The target was a topoisomerase C-terminal repeat-containing protein from Bacilli, or possibly one domain of it. Its modelled binding site consisted of short stretches of strand and the loops around them.

Target sequence: MGSCPLCGQAVVDRKKFYGCQGYQTGCKFTLPKTLLGKKLSSAVVKKLLSGKESGLLKGFVSKKGKRFDARLRLENGSIAFTFPEGAAKREKT

The binder was an antibody Fv, which began as: VH: QVQLVQSGAEVQKPGASVKVSCKASGYTFTDYAINWVRQATGQGLEWMGWMNPKSGTTGYAQKFQGRVTLTRNTSISTAYMELTSLRSEDTAVYYCATAIPDPDEPGRGFDYWGQGTLVTVSS VL: DIQLTQSPSSLSASVGDSVTITCRASQGIYDGFAWYQQRPGKVPEVLIYAASNLQSGVPSRFSGSGSGTDFTLTISSLQPEDVATYYCQKDYGTTSTFGQGTRLEIK

Predicted structure:
Amino acid sequence: MGSCPLCGQAVVDRKKFYGCQGYQTGCKFTLPKTLLGKKLSSAVVKKLLSGKESGLLKGFVSKKGKRFDARLRLENGSIAFTFPEGAAKREKT
Amino acid sequence: QVQLVQSGAEVQKPGASVKVSCKASGYTFTDYAINWVRQATGQGLEWMGWMNPKSGTTGYAQKFQGRVTLTRNTSISTAYMELTSLRSEDTAVYYCATAIPDPDEPGRGFDYWGQGTLVTVSS
Amino acid sequence: DIQLTQSPSSLSASVGDSVTITCRASQGIYDGFAWYQQRPGKVPEVLIYAASNLQSGVPSRFSGSGSGTDFTLTISSLQPEDVATYYCQKDYGTTSTFGQGTRLEIK
């Protein structure tokens, strides 16, 4: 899948998640296969692991039930959202 | 059966060091990180760090960076935690713990804990 | 290091009540979340792993939910043996963190 942004080891495709190969021995970096109601394609995951922002993804559902669209990036090993300009009132993770 | 057995209680003076041992059995010692967690009397849990027994690689909580050293001796399946420049606020029970997750499932938590080692720092 | 804040810090409830403990993370993480029970004089034990999965041997009155930054432990139909301190834990990336704890008492 790509290099772990926290330790540089390989990120592998597991049954229920994408995870750092060092998961059991210290580095517990993971990416979910489904995020806020939306399945993340392997292409999106590979793009995030390469340090790039995804394309605009549509149809996330916030915890309050509000739909929103966003691009994804990794920030310090965690998924962060970049919202389209003018969408200042949307929920963030 | 997985078991973590720790060394006995320690009494130390301020400025000294302490080294607590944790002997593992019932699983492949080198396959899983050993974590160290402490708890002062009546206080919450504080994670201190992890150590990869195969490579010796470590990760430490910022609070303990520079004062804690985590090591191991793989031939006797034993992990060690050394804490230096002890102060009275380091008085706590120190635990070793491990997670033995299914490689295909995330987030199992620390399934196995040692019995704890009381370290008392007093003059 | 990522911070976990539990709410409330303590609570008192009656046998049979339903209680909710929350844990908020300073950053969104989508794995590595667990709840622990520590009874007086005992070592901590996992109750819930991966945010919502019940550990083997834990009564079904315990349940966990949440994702991202907000997580909830619910104890339905409290029993006398549930007197304990409850901790959330985030074990993600190269570090781990416990919440400060929530002390539960039965009145």
């Amino acid at each position: 899948m790509g290099s772990c942004p926290l330790c540089g080891q390989a990120v592998v495709d597991r049954k229920k998640f994408y995870g750092c190969q060092g998961y059991q021995t210290g580095c517990k970096f993971t990416l979910p296969k489904t995020l806020l109601g939306k399945k993340l394609s392997s292409a999106v995951v590979k793009k995030l692991l390469s340090g790039k922002e995804s394309g605009l993804l549509k149809g996330f559902v916030s915890k309050k039930g509000k739909r929103f669209d966003a691009r994804l990036r990794l920030e310090n090993g965690s998924i962060a959202f970049t919202f389209p300009e003018g969408a200042a009132k949307r929920e963030k993770t | 059966q997985v078991q973590l057995v720790q060394s006995g209680a320690e009494v130390q003076k301020p400025g000294a060091s302490v080294k607590v041992s944790c002997k593992a059995s019932g699983y492949t010692f080198t396959d899983y990180a050993i974590n160290w967690v402490r708890q002062a009397t009546g206080q919450g849990l504080e994670w201190m760090g992890w150590m990869n027994p195969k490579s010796g690689t470590t990760g430490y909580a910022q609070k303990f960076q520079g004062r804690v050293t985590l090591t191991r001796n793989t031939s006797i399946s034993t992990a060690y935690m050394e804490l230096t420049s002890l102060r009275s606020e380091d008085t706590a029970v120190y635990y070793c713990a491990t997670a033995i997750p299914d490689p295909d499932e995330p987030g199992r938590g620390f399934d196995y804990w040692g019995q704890g080692t009381l370290v008392t720092v007093s003059s | 290091d990522i911070q976990l804040t539990q709410s409330p810090s303590s609570l008192s409830a009656s046998v049979g009540d339903s209680v909710t403990i929350t844990c908020r993370a300073s950053q969104g993480i989508y794995d590595g979340f667990a709840w622990y029970q520590q009874r007086p004089g005992k070592v901590p034990e996992v109750l819930i792993y991966a945010a919502s999965n019940l550990q083997s041997g834990v009564p079904s009155r315990f349940s966990g939910s949440g994702s991202g930054t907000d997580f909830t432990l619910t104890i339905s139909s409290l029993q006398p043996e549930d007197v304990a301190t409850y901790y959330c834990q985030k074990d993600y990336g190269t570090t781990s963190t416990f919440g400060q704890g929530t002390r539960l008492e039965i009145k």

Binder residues are labelled VH or VL and numbered sequentially along each chain, not by an antibody scheme. Every structure and effect on binding described here came from computation, not experiment.

## Step 1: VH Y32S + VL I29L + VL Y30V

The starting design had no reliable pose, so its contacts were unknown. These replacements removed two aromatic rings and reshaped an aliphatic side chain. Predicted binding moved downward, with no dependable structure to explain why.

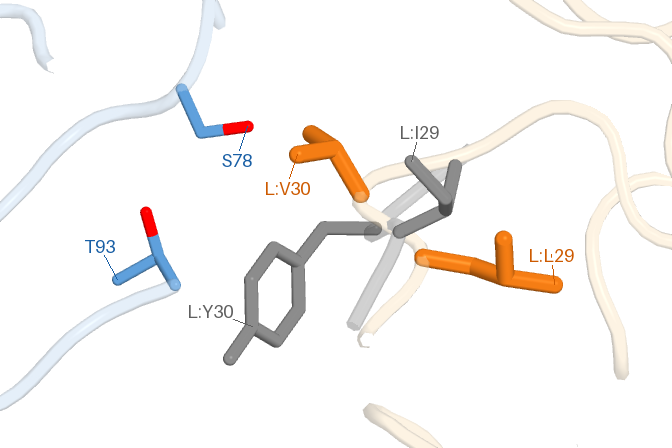
VL I29L + VL Y30V near target S78 and T93, with the old binder overlaid on the new pose, old side chains gray, new ones orange and target residues blue. Each close-up shows one of several predicted models, with close polar atoms joined by dashes; the discussion ignores those that don't recur across predictions.

## Step 2: VH E105K + VL D91Q + VL G93Y

Two acidic residues and a glycine were replaced in the third CDR loops. As a result, computed affinity decreased relative to the start. The pose stayed uncertain.

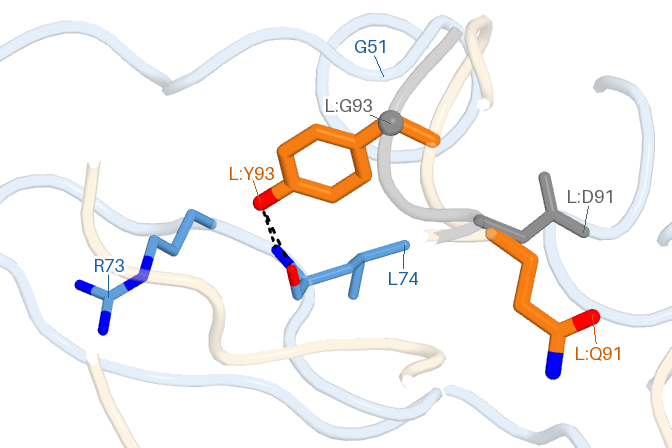
VL D91Q + VL G93Y near target G51, R73 and L74, with the old binder overlaid.

## Step 3: VL Y30L

Leucine replaced a tyrosine in CDR-L1. The predicted effect on binding was about neutral, and no clear pose emerged.

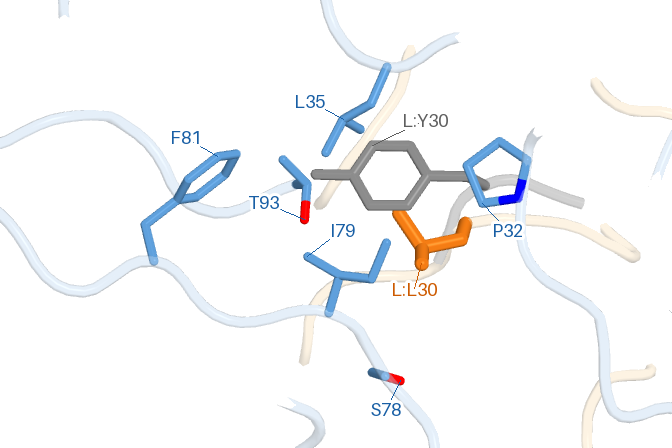
VL Y30L with target P32, L35, S78 and I79.

## Step 4: VH D31E

An acidic side chain in CDR-H1 grew by one carbon. Once this was introduced, the modelled binder was neither appreciably tighter nor weaker, and its placement remained unresolved.

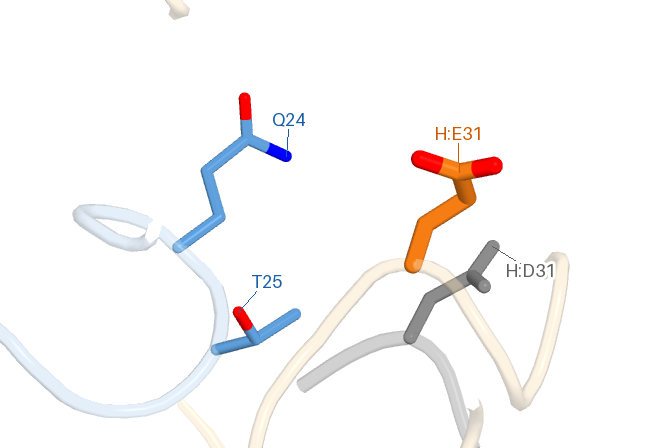
VH D31E with target Q24 and T25.

## Step 5: VH P103G

A rigid proline in CDR-H3 became a flexible glycine. The computed change in binding was essentially none, and the pose was still doubtful.

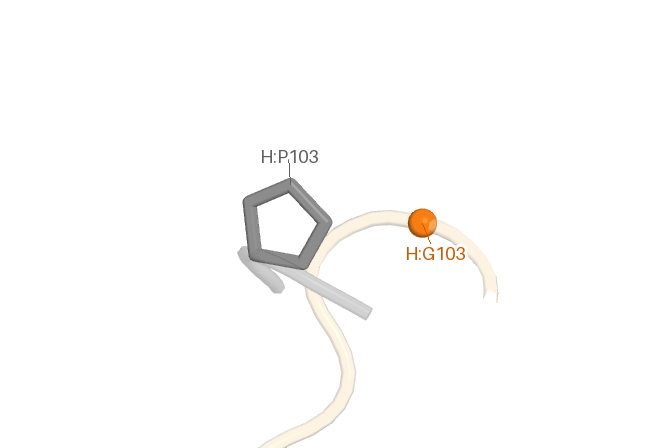
VH P103G in overlay, with no target residue close enough to draw.

## Step 6: VL G93Y

This replacement from step 2 was made alone. Predicted affinity decreased relative to the starting design. Tyrosine was therefore unfavorable here by itself, although no trustworthy contacts showed why.

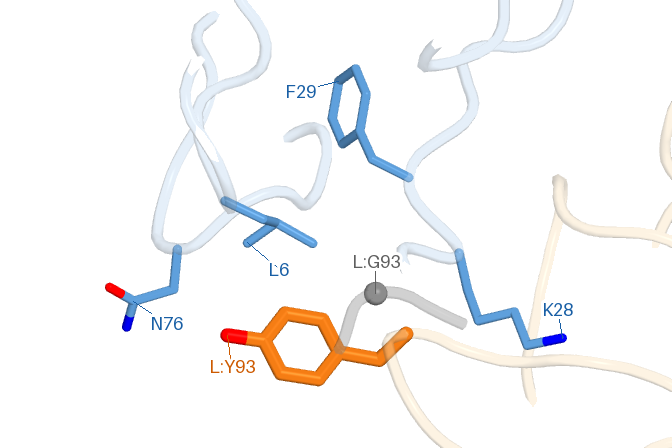
VL G93Y with target L6, K28, F29 and N76.

## Step 7: VH N52M + VL Y30I + VL T94N

Three loops changed together: CDR-H2, CDR-L1 and CDR-L3. In the model, binding moved downward. The pose was unsettled, and no single replacement could be blamed.

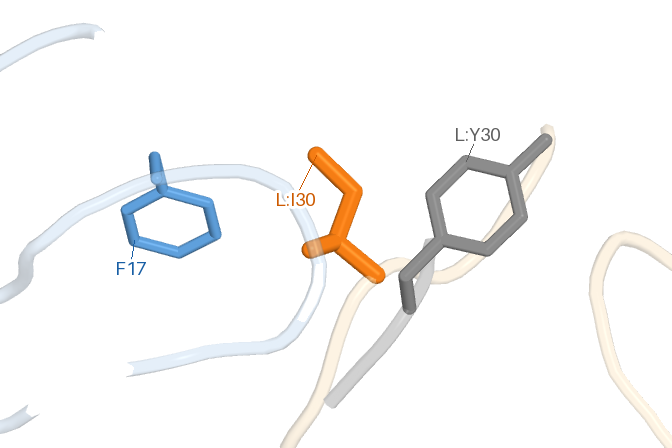
VL Y30I near target F17, with the old binder overlaid.

## Step 8: VH N52L

A polar amide in CDR-H2 gave way to a hydrophobic side chain of similar size. Expected affinity decreased as a result, leaving the start as the best design so far. The amide may have mattered, but neither structure was reliable enough to tell.

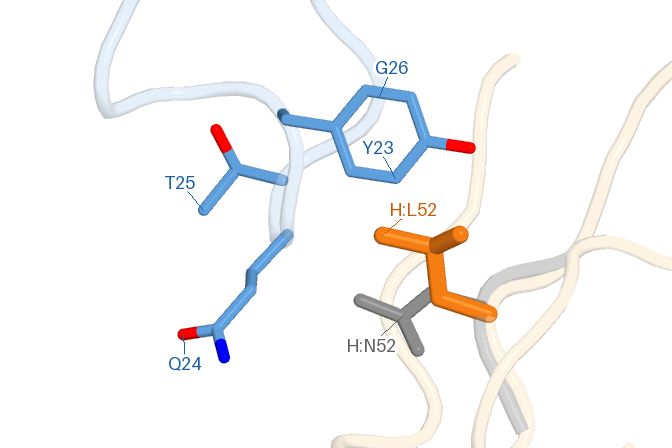
VH N52L near target Y23, Q24, T25 and G26, with the old binder overlaid.

## Step 9: VH G107F

Phenylalanine replaced a CDR-H3 glycine whose contacts were unknown. The effect on predicted binding was strongly positive, and the replacement was carried forward. A well-defined pose appeared, with VH F107 resting against target K28 and T30. The ring probably covered the nonpolar parts of those side chains, supplying an anchor that glycine could not.

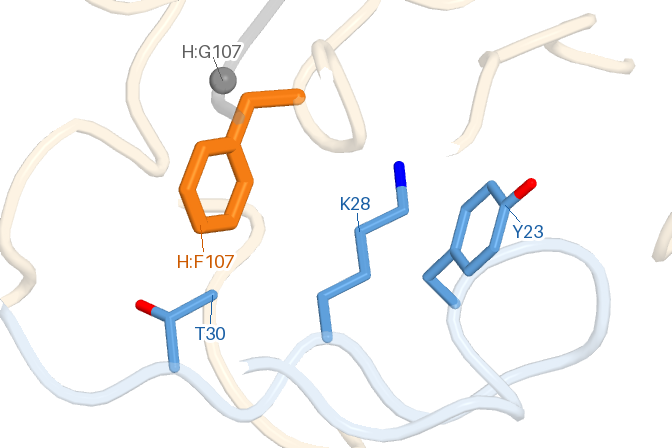
VH G107F with target Y23, K28 and T30.

## Step 10: VH S55L + VH P101L + VL T94L

VH S55 had made no consistent contact, VH P101 lay against target Y23 and Q24, and VL T94 touched target L6 and C27. With the three leucines introduced, the design became a tighter predicted binder, and all were kept.

VH L55 now met target Q24, VH L101 only grazed target Y23, and VL L94 retained the threonine's partners. VH N52 and VL Q27 gained hydrogen bonds to the target backbone at Q24 and N76, respectively, while VH residues 31–33 lost their hold on target Q24. Greater hydrophobic burial may have helped, but the individual contributions could not be separated.

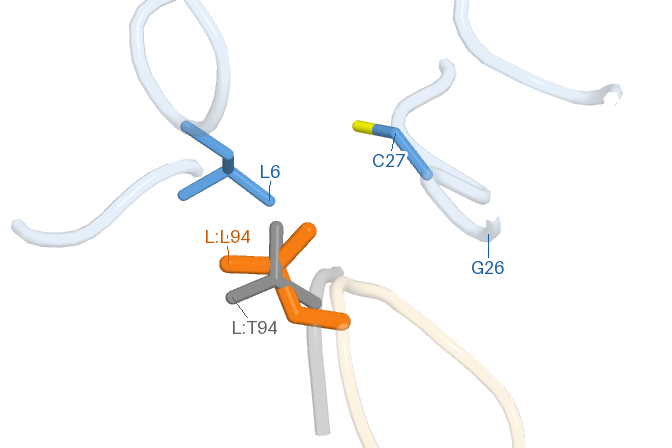
VL T94L with target L6, G26 and C27.

## Step 11: VH W50H + VH P106F + VL G28L

VH W50 had covered target T25 and G26, and VH P106 touched target F17. The backbones of VH P106 and VL G28 hydrogen-bonded to target K28 and S78, respectively. The computed change in binding was negligible, so the variant was set aside.

Both hydrogen bonds survived. VH F106 added contacts with target Y23, K28 and T30, and VL L28 and VL Y30 reached target I79, but VH H50 lost target T25. Gains and losses may have cancelled.

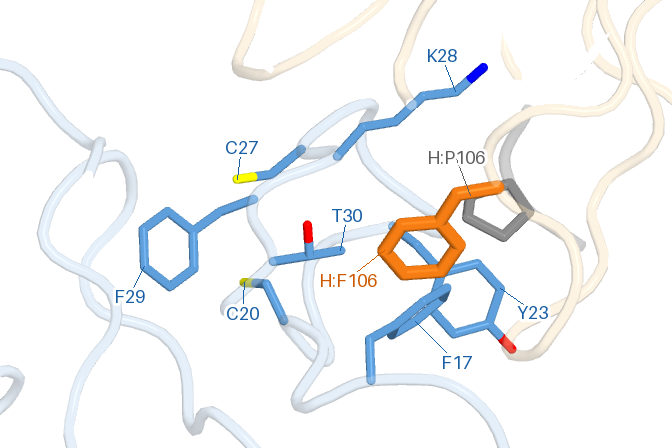
VH P106F with target F17, Y23, K28 and T30.

## Step 12: VH N52S + VH P103Y + VH E105R

VH N52 had bonded to the backbone of target Q24, VH P103 sat against target R14 and Y23, and VH E105 had no persistent partner. Predicted affinity fell far below that of the best design so far, and the pose became unreliable. Possible causes included shortening a hydrogen-bonding side chain, loosening the loop, and placing positive charge near target R14 and K16.

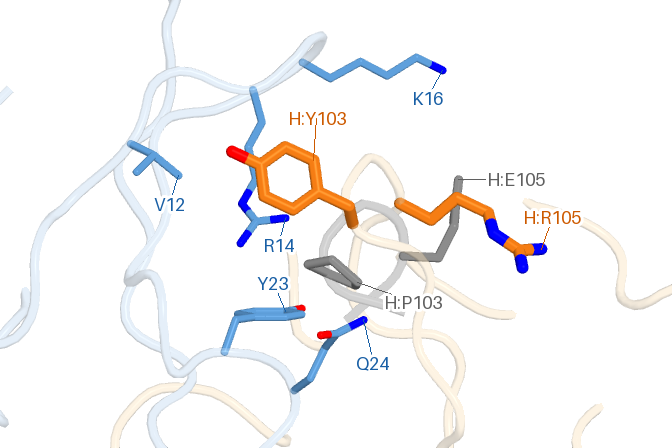
VH P103Y + VH E105R with target R14, K16 and Y23.

## Step 13: VH F107P

Proline replaced the ring lying on target K28 and T30. Modelled binding moved sharply downward, so phenylalanine stayed. VH P107 made no lasting contact, neighboring VH P106 lost target F17 and K28, and VL Q27 lost its bond to target N76. The aromatic anchor apparently helped position the surrounding loop, which proline may also have distorted.

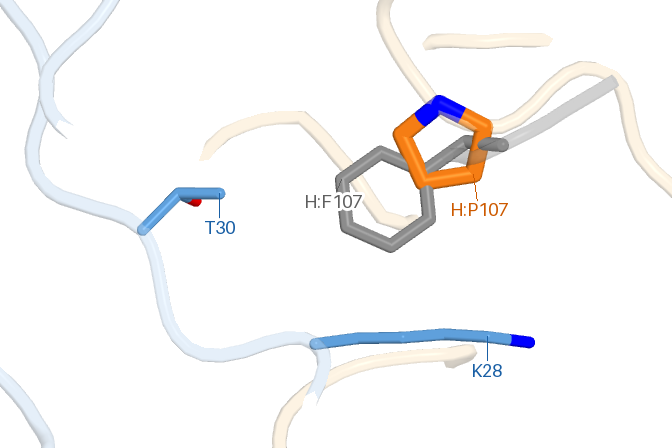
VH F107P with target K28 and T30.

## Step 14: VL G28W

VL G28 had offered only a backbone hydrogen bond to target S78. As a result of the replacement, predicted affinity increased, and tryptophan was kept.

VL W28 preserved that bond and spread across target L31, P32, S78 and I79. VL Y30 gained contact with target F17 and T30 but lost a hydrogen bond to the backbone of target I79, and VL Q27 released target N76. Covering this largely hydrophobic patch probably outweighed the lost bonds.

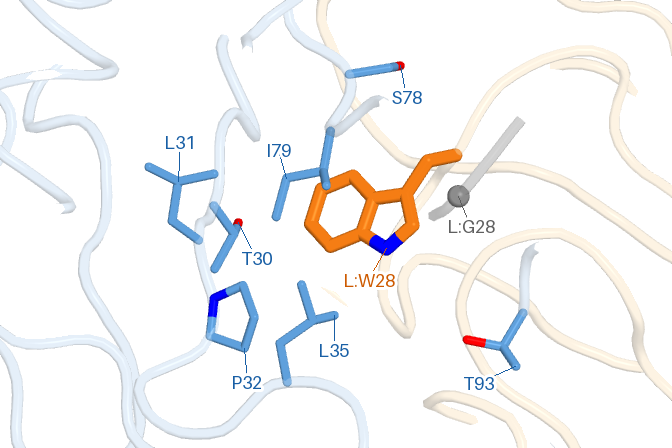
VL G28W with target L31, P32, S78 and I79.

## Step 15: VH F107Y + VL Y30F + VL L94I

VH F107 had touched target K28 and T30, VL Y30 target F17, T30 and P32, and VL L94 target L6 and C27. The computed effect on binding was roughly neutral, and the replacements were not adopted.

VH Y107 kept its packing and added hydrogen bonds to target T30 and the backbone of target K28. VL F30 additionally reached target L31, whereas VL I94 lost target L6. The new bonds may merely have repaid that loss or the cost of stripping water from the hydroxyl.

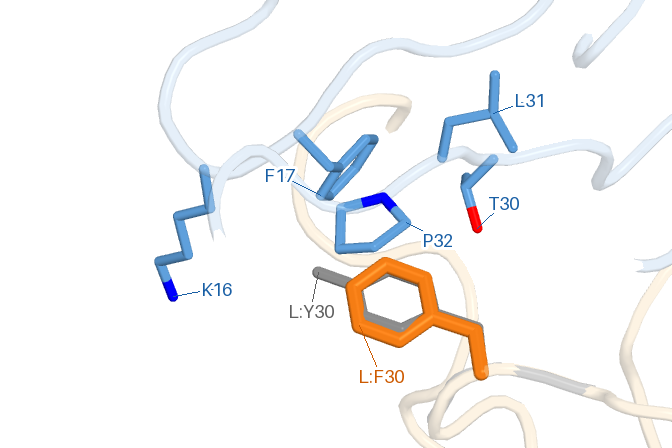
VL Y30F with target F17, T30, L31 and P32.

## Step 16: VH D102W + VL W28R + VL Y92N

VH D102 had only brushed target Y23, while VL W28 covered the hydrophobic patch. VL Y92 lay against target F29 and T30 and bonded to the target backbone at T30 and G77. Once the replacements were introduced, the design became a far weaker predicted binder and was discarded. No dependable pose remained. Losing two well-packed aromatics was a plausible cause, although the added VH bulk could also have interfered.

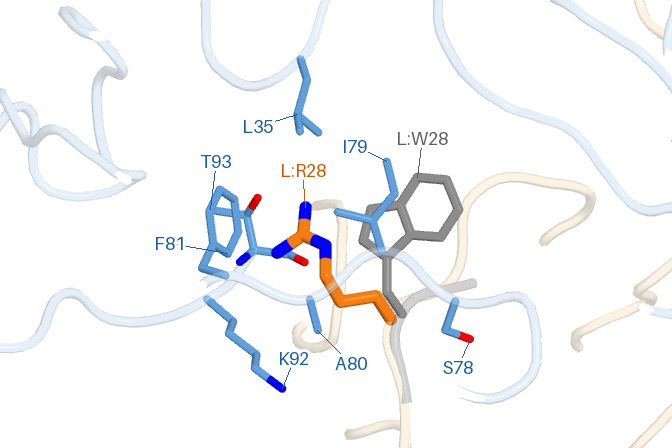
VL W28R overlaid on the earlier pose, near target L35, S78 and I79.

## The design and its interface

The best design overall came from step 14 and carried VH S55L + VH P101L + VH G107F + VL G28W + VL T94L. Its predicted binding far exceeded that of the start.

Final sequence: VH: QVQLVQSGAEVQKPGASVKVSCKASGYTFTDYAINWVRQATGQGLEWMGWMNPKLGTTGYAQKFQGRVTLTRNTSISTAYMELTSLRSEDTAVYYCATAILDPDEPFRGFDYWGQGTLVTVSS VL: DIQLTQSPSSLSASVGDSVTITCRASQWIYDGFAWYQQRPGKVPEVLIYAASNLQSGVPSRFSGSGSGTDFTLTISSLQPEDVATYYCQKDYGLTSTFGQGTRLEIK

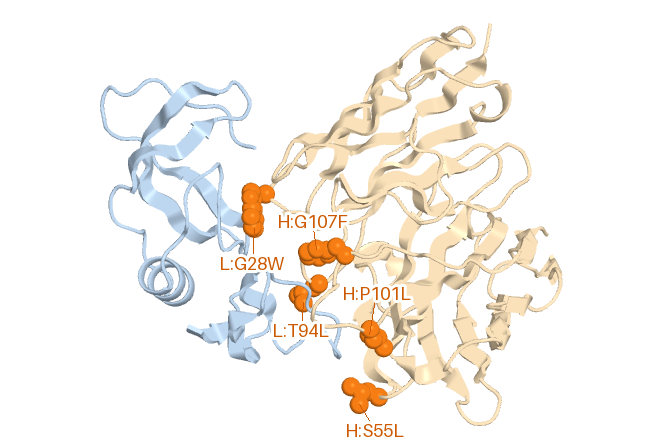
The final complex, with the target pale blue, the binder pale orange and side chains that differed from the start as orange spheres.

The predictions chiefly favored two aromatic anchors, each supported by a single replacement: phenylalanine at VH 107 against target K28 and T30, and tryptophan at VL 28 over target L31, P32 and I79. Tyrosine appeared tolerable at VH 107, although it was tried only in combination. Leucines at VH 55, VH 101 and VL 94 were favored as a group.

Around these positions, the modelled interface drew packing from the rings of VH W50, VH P103, VH P106, VL Y30 and VL Y92. Hydrogen bonds joined VH N52 and VH T57 to the backbone of target Q24, and VL G93 to that of target K28. Acidic VH E105, VL D91 and VL D70 paired with target K16, K28 and K63, respectively.

The predictions argued against glycine or proline at VH 107 and, in the starting design, against leucine at VH 52 or tyrosine at VL 93. They also disfavored combinations that removed lysine-facing acids or exchanged the packed VL aromatics for polar side chains.